# Reading a minibinder interface, swap by swap

The surface this binder covers is built largely from strands, bordered by loops and helical segments, and it mixes aromatic and aliphatic side chains with charges of both signs. It belongs to a VOC domain-containing protein from a Gammaproteobacteria bacterium. The structures and binding effects discussed here all come from computation, so they are informed guesses rather than measurements.

Target sequence: MPKTISSVMKINIRARSKDRINLLLKDMLGGEPGPDRGANTIGDFEGAFINVGGVVFDVMVPTDPNGGLAKVIDRHGEGIDSICFAVEDMDYTRNVLAEHGIEFARYREFNGNRIAFVHPRDASGISLEFIQQPEEGAGSEGGP

Starting binder: SDDDEDDSQKIRMLGYFLNQALAEMKKMTPEEQEEALKKLAEELLSQFDVSEETTKRYVEQIAEILKNQ

This is the structural model for those sequences.
């Protein structure tokens, strides 16, 4: 039987201060740098991957106080932005959710990745992300 | 609540798209990069519903990164 997900891939974090979230996740909790994102900042935010206890945290921090991420944080605060699940068969996952009346709110394919979101209104207030990676594996530069 | 969560999902998807575009462009010649930047701008405007002002800002960010590599 195929599974709807194979694992929790990462926990996405929105945080206002890079220094404060790094102090918490790296210095206090022993987190290690995840896959290298380089020093590049693009869009209205910058990001970092931090592996804490075997779980990857995908942290995004706004770089523009008038940007969309900053406004989300102003309204809802810092915290867990979404939970991302690894998926082996996105079509199966979509069909299971659809049988229960849940549709993807967003879906795109690029560079061999299939990426979907379920709106928190359909998931008990939790933003859910699903990623099916190419068979060659995860962690490539520029990937989710 | 729902609109803000949609915006957060859009922001994440856009981040993936921009990071992937940058990673691909780092492997290109300067002439290929120029053409890729034009296509990036078109996709931001049409597929991601990003304003012209924001599109210009994102394209300039990527161009600056490529110039400094």
């Amino acid at each position: 039987m195929p599974k709807t997900i194979s694992s929790v891939m990462k926990i996405n974090i929105r945080a206002r201060s890079k220094d404060r979230i790094n102090l918490l996740l790296k210095d206090m909790l022993g987190g290690e740098p995840g896959p290298d994102r380089g020093a590049n900042t693009i869009g209205d935010f910058e990001g970092a991957f931090i592996n804490v206890g075997g779980v990857v945290f995908d942290v995004m921090v706004p770089t523009d106080p008038n940007g969309g991420l900053a406004k989300v944080i102003d309204r809802h605060g810092e915290g867990i932005d979404s939970i991302c699940f690894a998926v082996e068969d996105m079509d199966y996952t979509r069909n299971v959710l659809a049988e229960h009346g849940i549709e993807f709110a967003r879906y795109r394919e690029f560079n061999g990745n299939r990426i979907a979101f379920v709106h928190p209104r359909d998931a008990s207030g939790i933003s859910l992300e699903f990623i099916q990676q190419p068979e060659e594996g995860a962690g490539s530069e520029g990937g989710p | 609540s729902d609109d803000d969560e949609d915006d957060s999902q859009k922001i994440r998807m856009l981040g993936y798209f921009l990071n992937q575009a940058l990673a691909e462009m780092k492997k290109m010649t300067p002439e290929e990069q120029e053409e890729a930047l034009k296509k990036l701008a078109e996709e931001l405007l049409s597929q991601f519903d990003v304003s012209e002002e924001t599109t210009k800002r994102y394209v300039e960010q990527i161009a600056e990164i490529l110039k400094n590599q």

The binder has 69 residues in three helices, with helix 1 making most of the contacts. Each trial applies one or more swaps to the parent, the best design so far. Swaps always refer to binder positions.

## Trial 1: Q47R and I65V

Against the parent, Q47R with I65V is predicted to leave binding about unchanged. In helix 2, Q47 hydrogen bonds to target R108, and arginine keeps a link through a backbone hydrogen bond. In helix 3, either side chain at position 65 only grazes target T41 and I42. The parent stays.

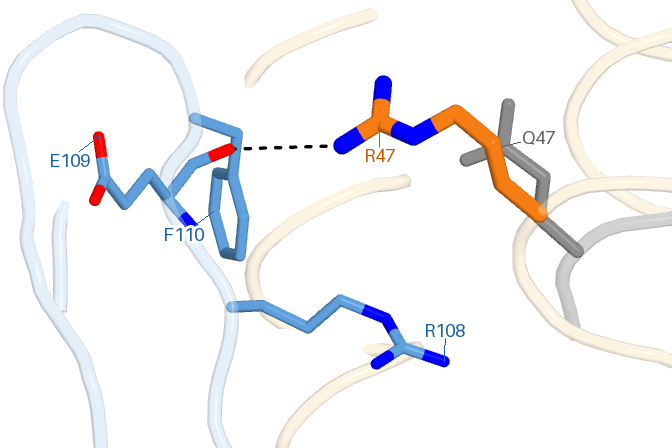
Q47R beside target R108, E109 and F110, with the old side chain gray, the new one orange and target residues blue. In every panel, a dashed line is a polar contact in that particular model; a bond that most other predictions lack is treated as absent in the text.

## Trial 2: R12H and Q47R

When R12H and Q47R are applied, binding should weaken. Binder R12, in helix 1, forms salt bridges with target D58 and D81. Histidine, shorter and mostly neutral, still packs there and hydrogen bonds to D81, but loses the bridges. Binder R47 also sits near the like charge of target R108. Since Q47R was tolerated before, R12H is the likelier cause. Neither is kept.

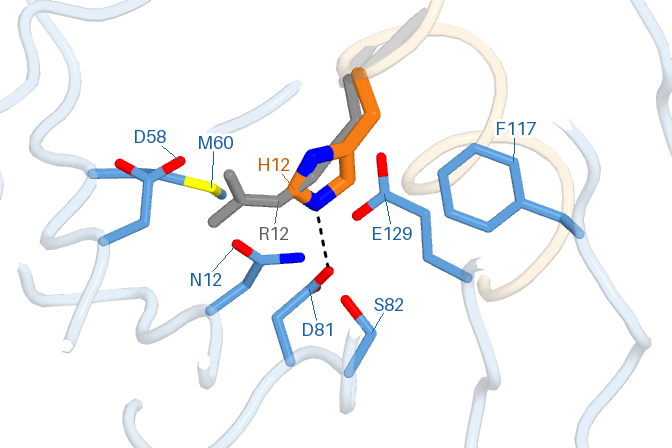
R12H among target N12, D58, M60, D81 and F117.

## Trial 3: D6T and Y58A

With D6T and Y58A, the modelled binder grips the target about the same. Threonine, early in helix 1, keeps the backbone hydrogen bond to target R106, bonds to it further and touches target H119. Alanine in helix 3 gives up the tyrosine's packing and hydrogen bond at target D44. These effects may cancel, or both may be small. The parent stays.

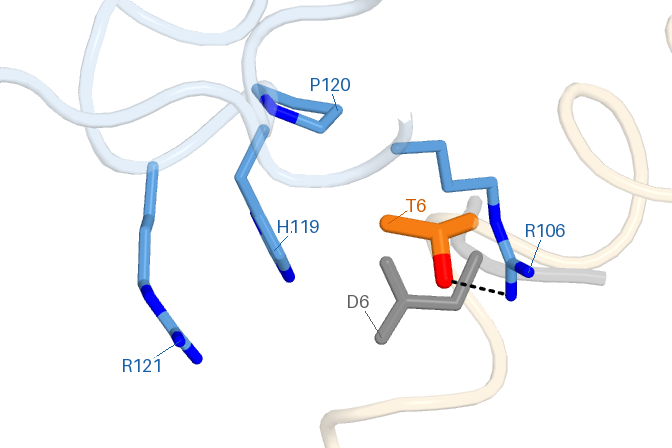
D6T near target R106, H119 and P120.

## Trial 4: E5I and N19H

E5I with N19H is predicted to give a binder comparable to the parent. Isoleucine extends the packing at position 5 from target P120 to H119. Further along helix 1, histidine keeps the asparagine's contact with target I42 but loses G142. This modest exchange is not carried forward.

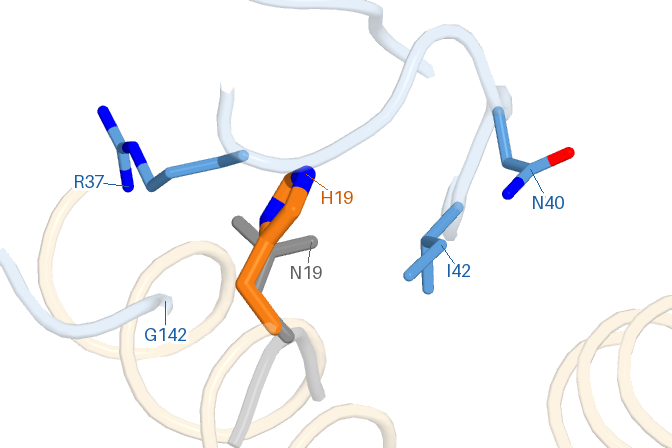
N19H near target N40, I42 and G142.

## Trial 5: D2M and E5V

After D2M and E5V, binding is expected to hold steady. Methionine loses the aspartate's contacts with target H119 and its salt bridge to target R121, while valine rests on target P120 as glutamate did. The charges at this tip of helix 1 seem to contribute little. The parent stays.

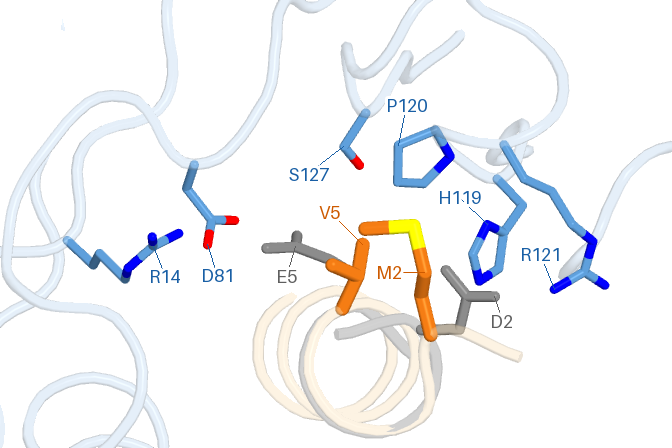
E5V and D2M near target H119, P120 and R121.

## Trial 6: K26R

With K26R, the computed grip is about the same. The lysine, late in helix 1, pairs with target E141, whereas arginine finds no lasting partner. That bridge to a target loop therefore looks dispensable, perhaps because water competes for exposed charges. The swap is dropped.

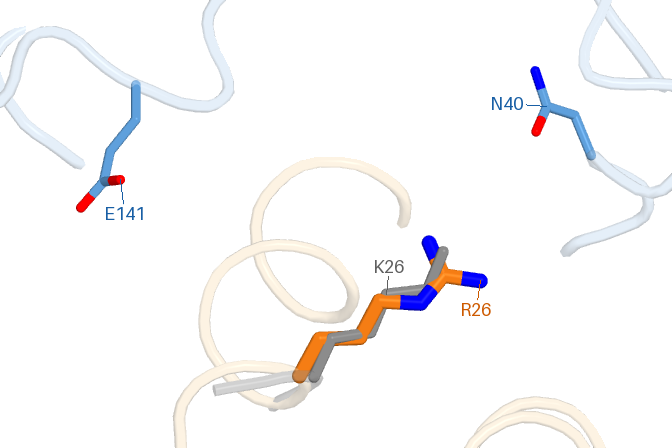
K26R near target N40 and E141.

## Trial 7: G15S and Y16F

G15S with Y16F is predicted to leave the binder no better or worse. Midway along helix 1, serine reaches target F45 and M60, where glycine hardly made contact. Phenylalanine stays against target F110 and I115 but lacks the hydroxyl that bonded to target K10 and E129. A gain could be masking a loss. The parent stays.

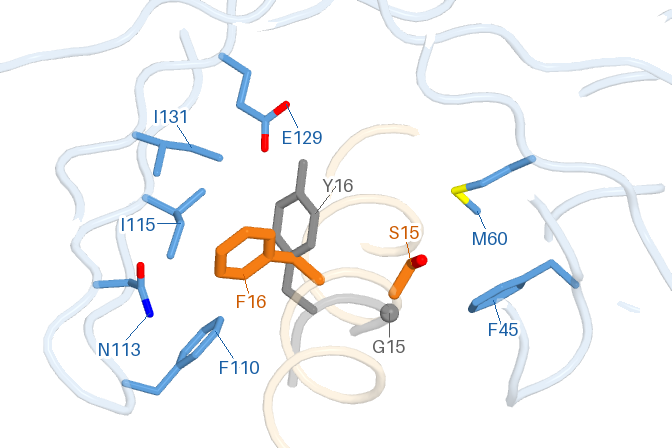
Y16F and G15S among target F45, M60, F110, I115 and E129.

## Trial 8: D6A, M13R and Q20R

When D6A, M13R and Q20R are applied, predicted binding weakens sharply. Binder M13 lies against target R108, F110, I115 and F117. Arginine leaves most of that patch, pairing with target E129 but approaching the positive target K10. Alanine loses the backbone bond to target R106, and binder R20 loses target F110 while bonding to the backbone of G142 and G143.

The whole binder shifts, and its Q9 loses hydrogen bonds to target V118 and S127. Putting a charge into a greasy patch is a plausible cause, though no swap is isolated. All are discarded.

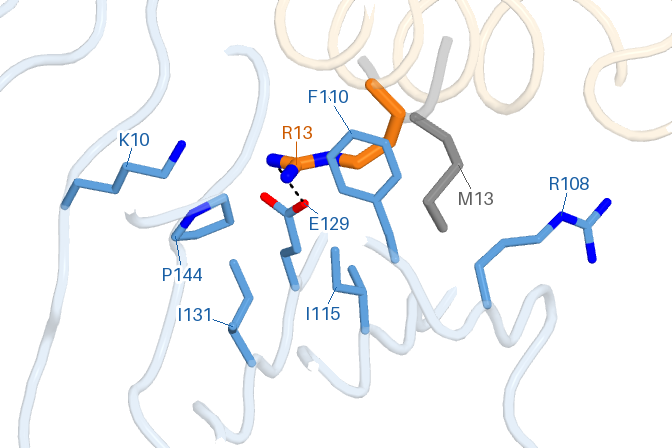
M13R among target K10, F110, I115, E129 and P144.

## Trial 9: E5A, Y16V and Q47W

With E5A, Y16V and Q47W, the model has the binder gripping worse. Valine still touches target F110 and I115 but cannot bond to target K10 and E129. Alanine keeps contact with target P120, and tryptophan replaces a hydrogen bond to target R108 with packing. Positions 5 and 47 have tolerated other swaps, so suspicion falls on the lost tyrosine. The parent stays.

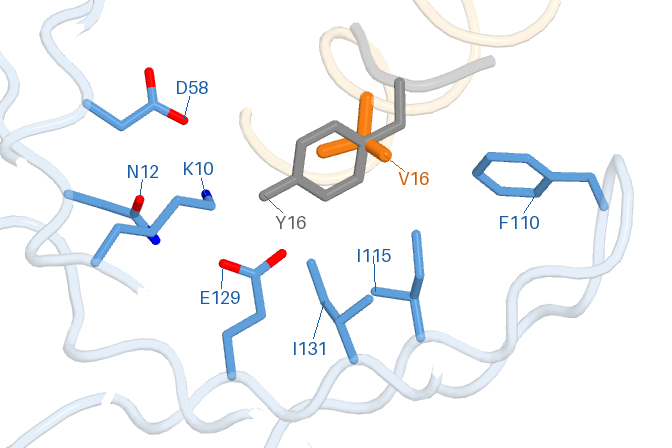
Y16V near target K10, F110, I115 and E129.

## Trial 10: G15N and L18M

Against the parent, G15N with L18M is predicted to make a better binder. Asparagine packs against target F45, which glycine only brushed, and methionine takes over leucine's contact with target I42. Binder F48 also reaches target F110. Filling the space at position 15 may help, but serine also touched F45 in a trial without a gain, so the contacts explain little. Both swaps enter the new parent.

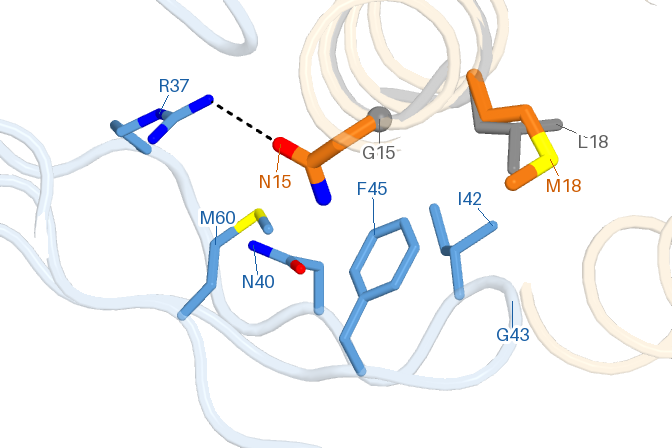
L18M and G15N near target I42, F45 and M60.

## Trial 11: F48I

When F48I is applied, the interaction should weaken. The phenylalanine in helix 2 lies against target R108 and F110, while isoleucine makes no stable contact. Binder M13 loses some packing too. A flat ring suits both arginine and aromatic neighbours, and the shorter, branched side chain apparently cannot substitute. F48 stays.

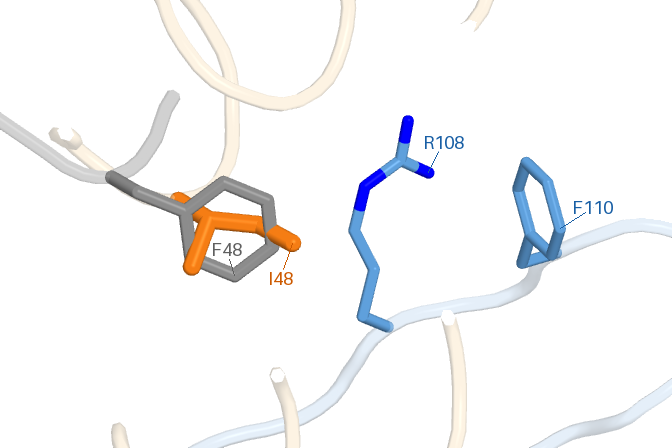
F48I beside target R108 and F110.

## Trial 12: S8W

With S8W, the binder is expected to grip better. Serine, in helix 1, offers only a hydrogen bond to target D81. Tryptophan also bonds to D81, and spreads across target F45, M60, G68, L69 and V72, taking over surface that binder I11 covered. Salt bridges appear from binder D6 to target R106 and from binder R12 to target E129, and binder N15 bonds to the backbone of target I42.

This lone swap earns the credit, probably because its large ring fills a hydrophobic pocket while still donating a hydrogen bond. It joins the parent.

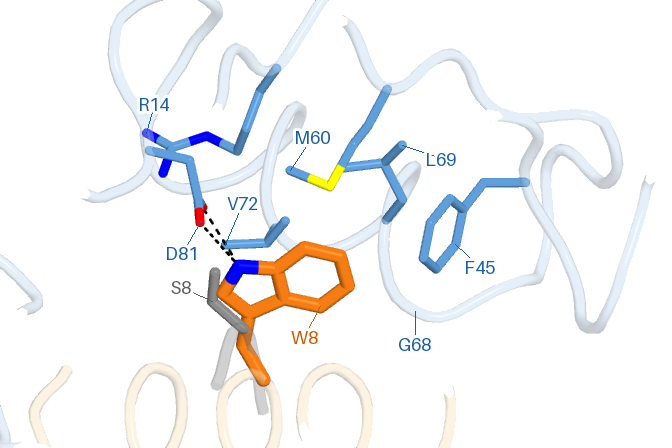
S8W among target F45, M60, G68, L69, V72 and D81.

## Trial 13: W8S, N15G and E60K

W8S, N15G and E60K together are predicted to yield a poorer binder. Serine gives up the tryptophan's packing, which binder I11 only partly restores, and glycine loses the bond to target I42. Binder position 60, in helix 3, has no persistent target contact with either charge. The result is consistent with undoing earlier gains, and the parent stays.

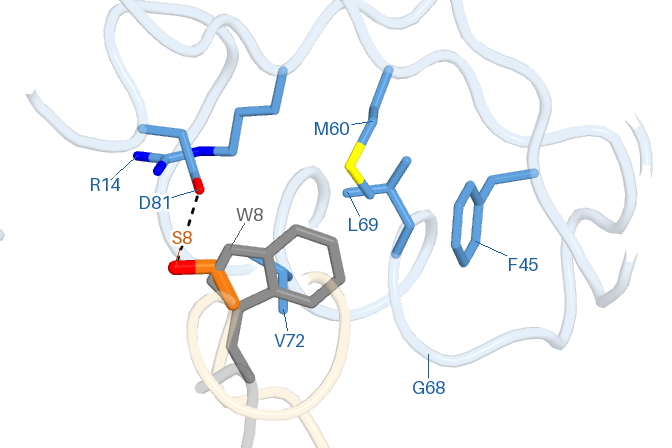
W8S among target F45, M60, L69, V72 and D81.

## Trial 14: K10G, F17Y and A21Q

Once K10G, F17Y and A21Q are made in helix 1, modelled binding strengthens. Glycine gives up most of the lysine's contact with target R106, removing a positive charge beside it, and binder D6 regains a backbone bond there. Tyrosine rests on target F110 as phenylalanine did. Glutamine hydrogen bonds to target N111, which alanine did not reach. Charge relief and the new bonds could each contribute. All three swaps pass into the parent.

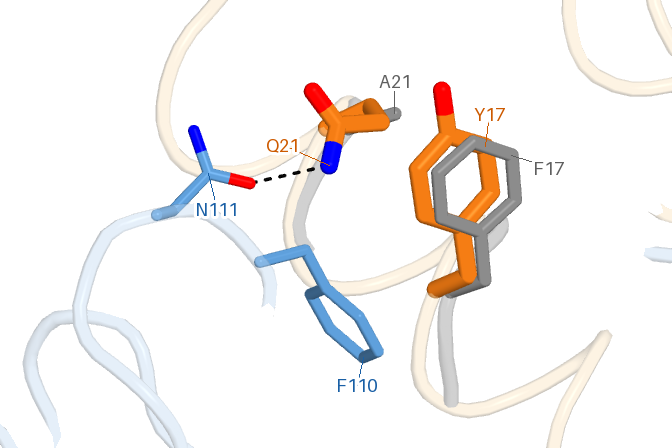
F17Y and A21Q beside target F110 and N111.

## Trial 15: Q9M

With Q9M, the predicted grip is about equal to the parent's. Glutamine hydrogen bonds to target S127 and the backbone of V118. Methionine loses those bonds, keeps target F117 and adds packing on A105, R106 and H119. Packing seems to compensate for the polar contacts. Q9 stays.

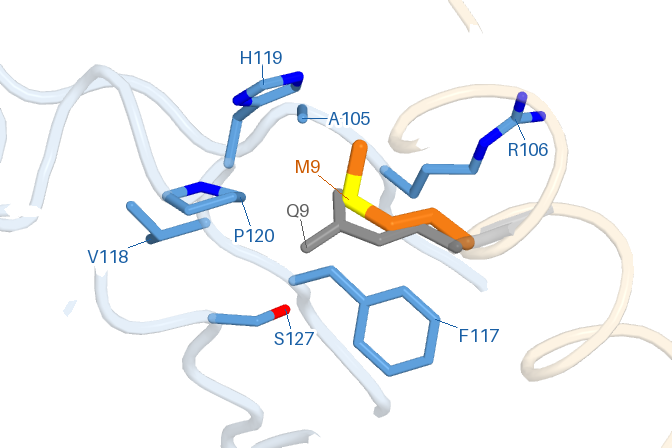
Q9M among target A105, R106, F117, V118, H119 and S127.

## Trial 16: Q9M and Y16F

Against the parent, Q9M with Y16F is predicted to produce a weaker binder. Methionine again trades hydrogen bonds for packing, here on target F117 and H119. Phenylalanine keeps target I115 and I131 but loses the bonds to target K10 and E129. Because Q9M alone was neutral, the missing hydroxyl probably matters in this parent, although Y16F was tolerated earlier alongside G15S. Neither swap is kept.

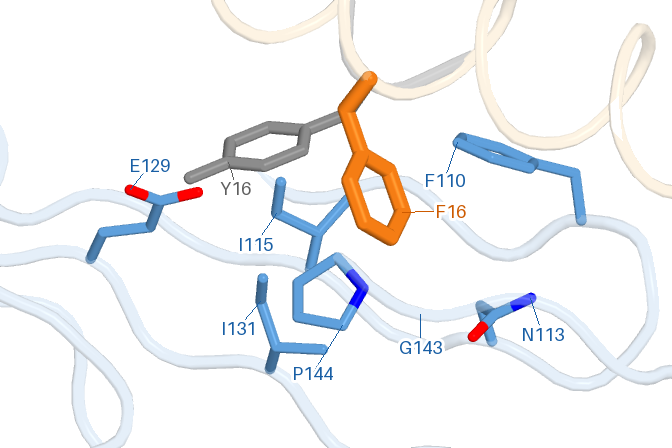
Y16F among target F110, N113, I115, E129 and I131.

## The resulting design

The best design comes from trial 14 and carries S8W, K10G, G15N, F17Y, L18M and A21Q. It is predicted to bind far better than the starting binder, with a confidently modelled interface.

Final binder: SDDDEDDWQGIRMLNYYMNQQLAEMKKMTPEEQEEALKKLAEELLSQFDVSEETTKRYVEQIAEILKNQ

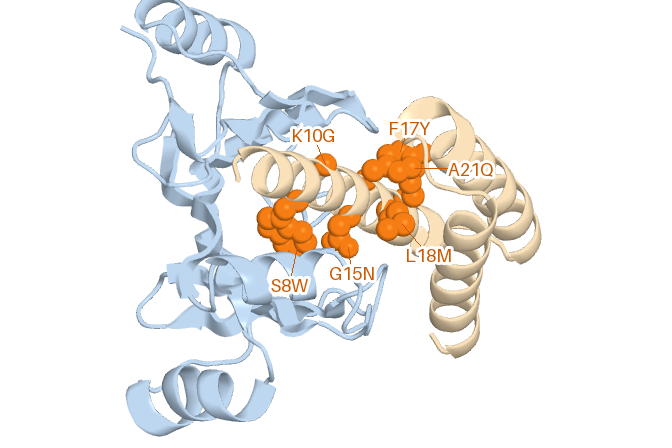
The final complex, with the target pale blue, the binder pale orange and the side chains that differ from the start as orange spheres.

## What this target wants

The predictions favor an interface carried by helix 1. The clearest preference is tryptophan at binder position 8, covering target F45, M60, L69 and V72 while bonding to D81. Position 48 in helix 2 also favors an aromatic ring, against target R108. Less direct evidence supports arginine at 12 near the target's acidic residues, a hydrophobic side chain such as methionine at 13, and tyrosine at 16 to reach target K10 and E129.

N15 with M18, and G10 with Y17 and Q21, are favored only as groups. Binder positions 2, 5, 9 and 26 appear more forgiving. The predictions argue against shrinking the side chains at 8, 12, 16 or 48, and, more tentatively, against placing a charge at 13.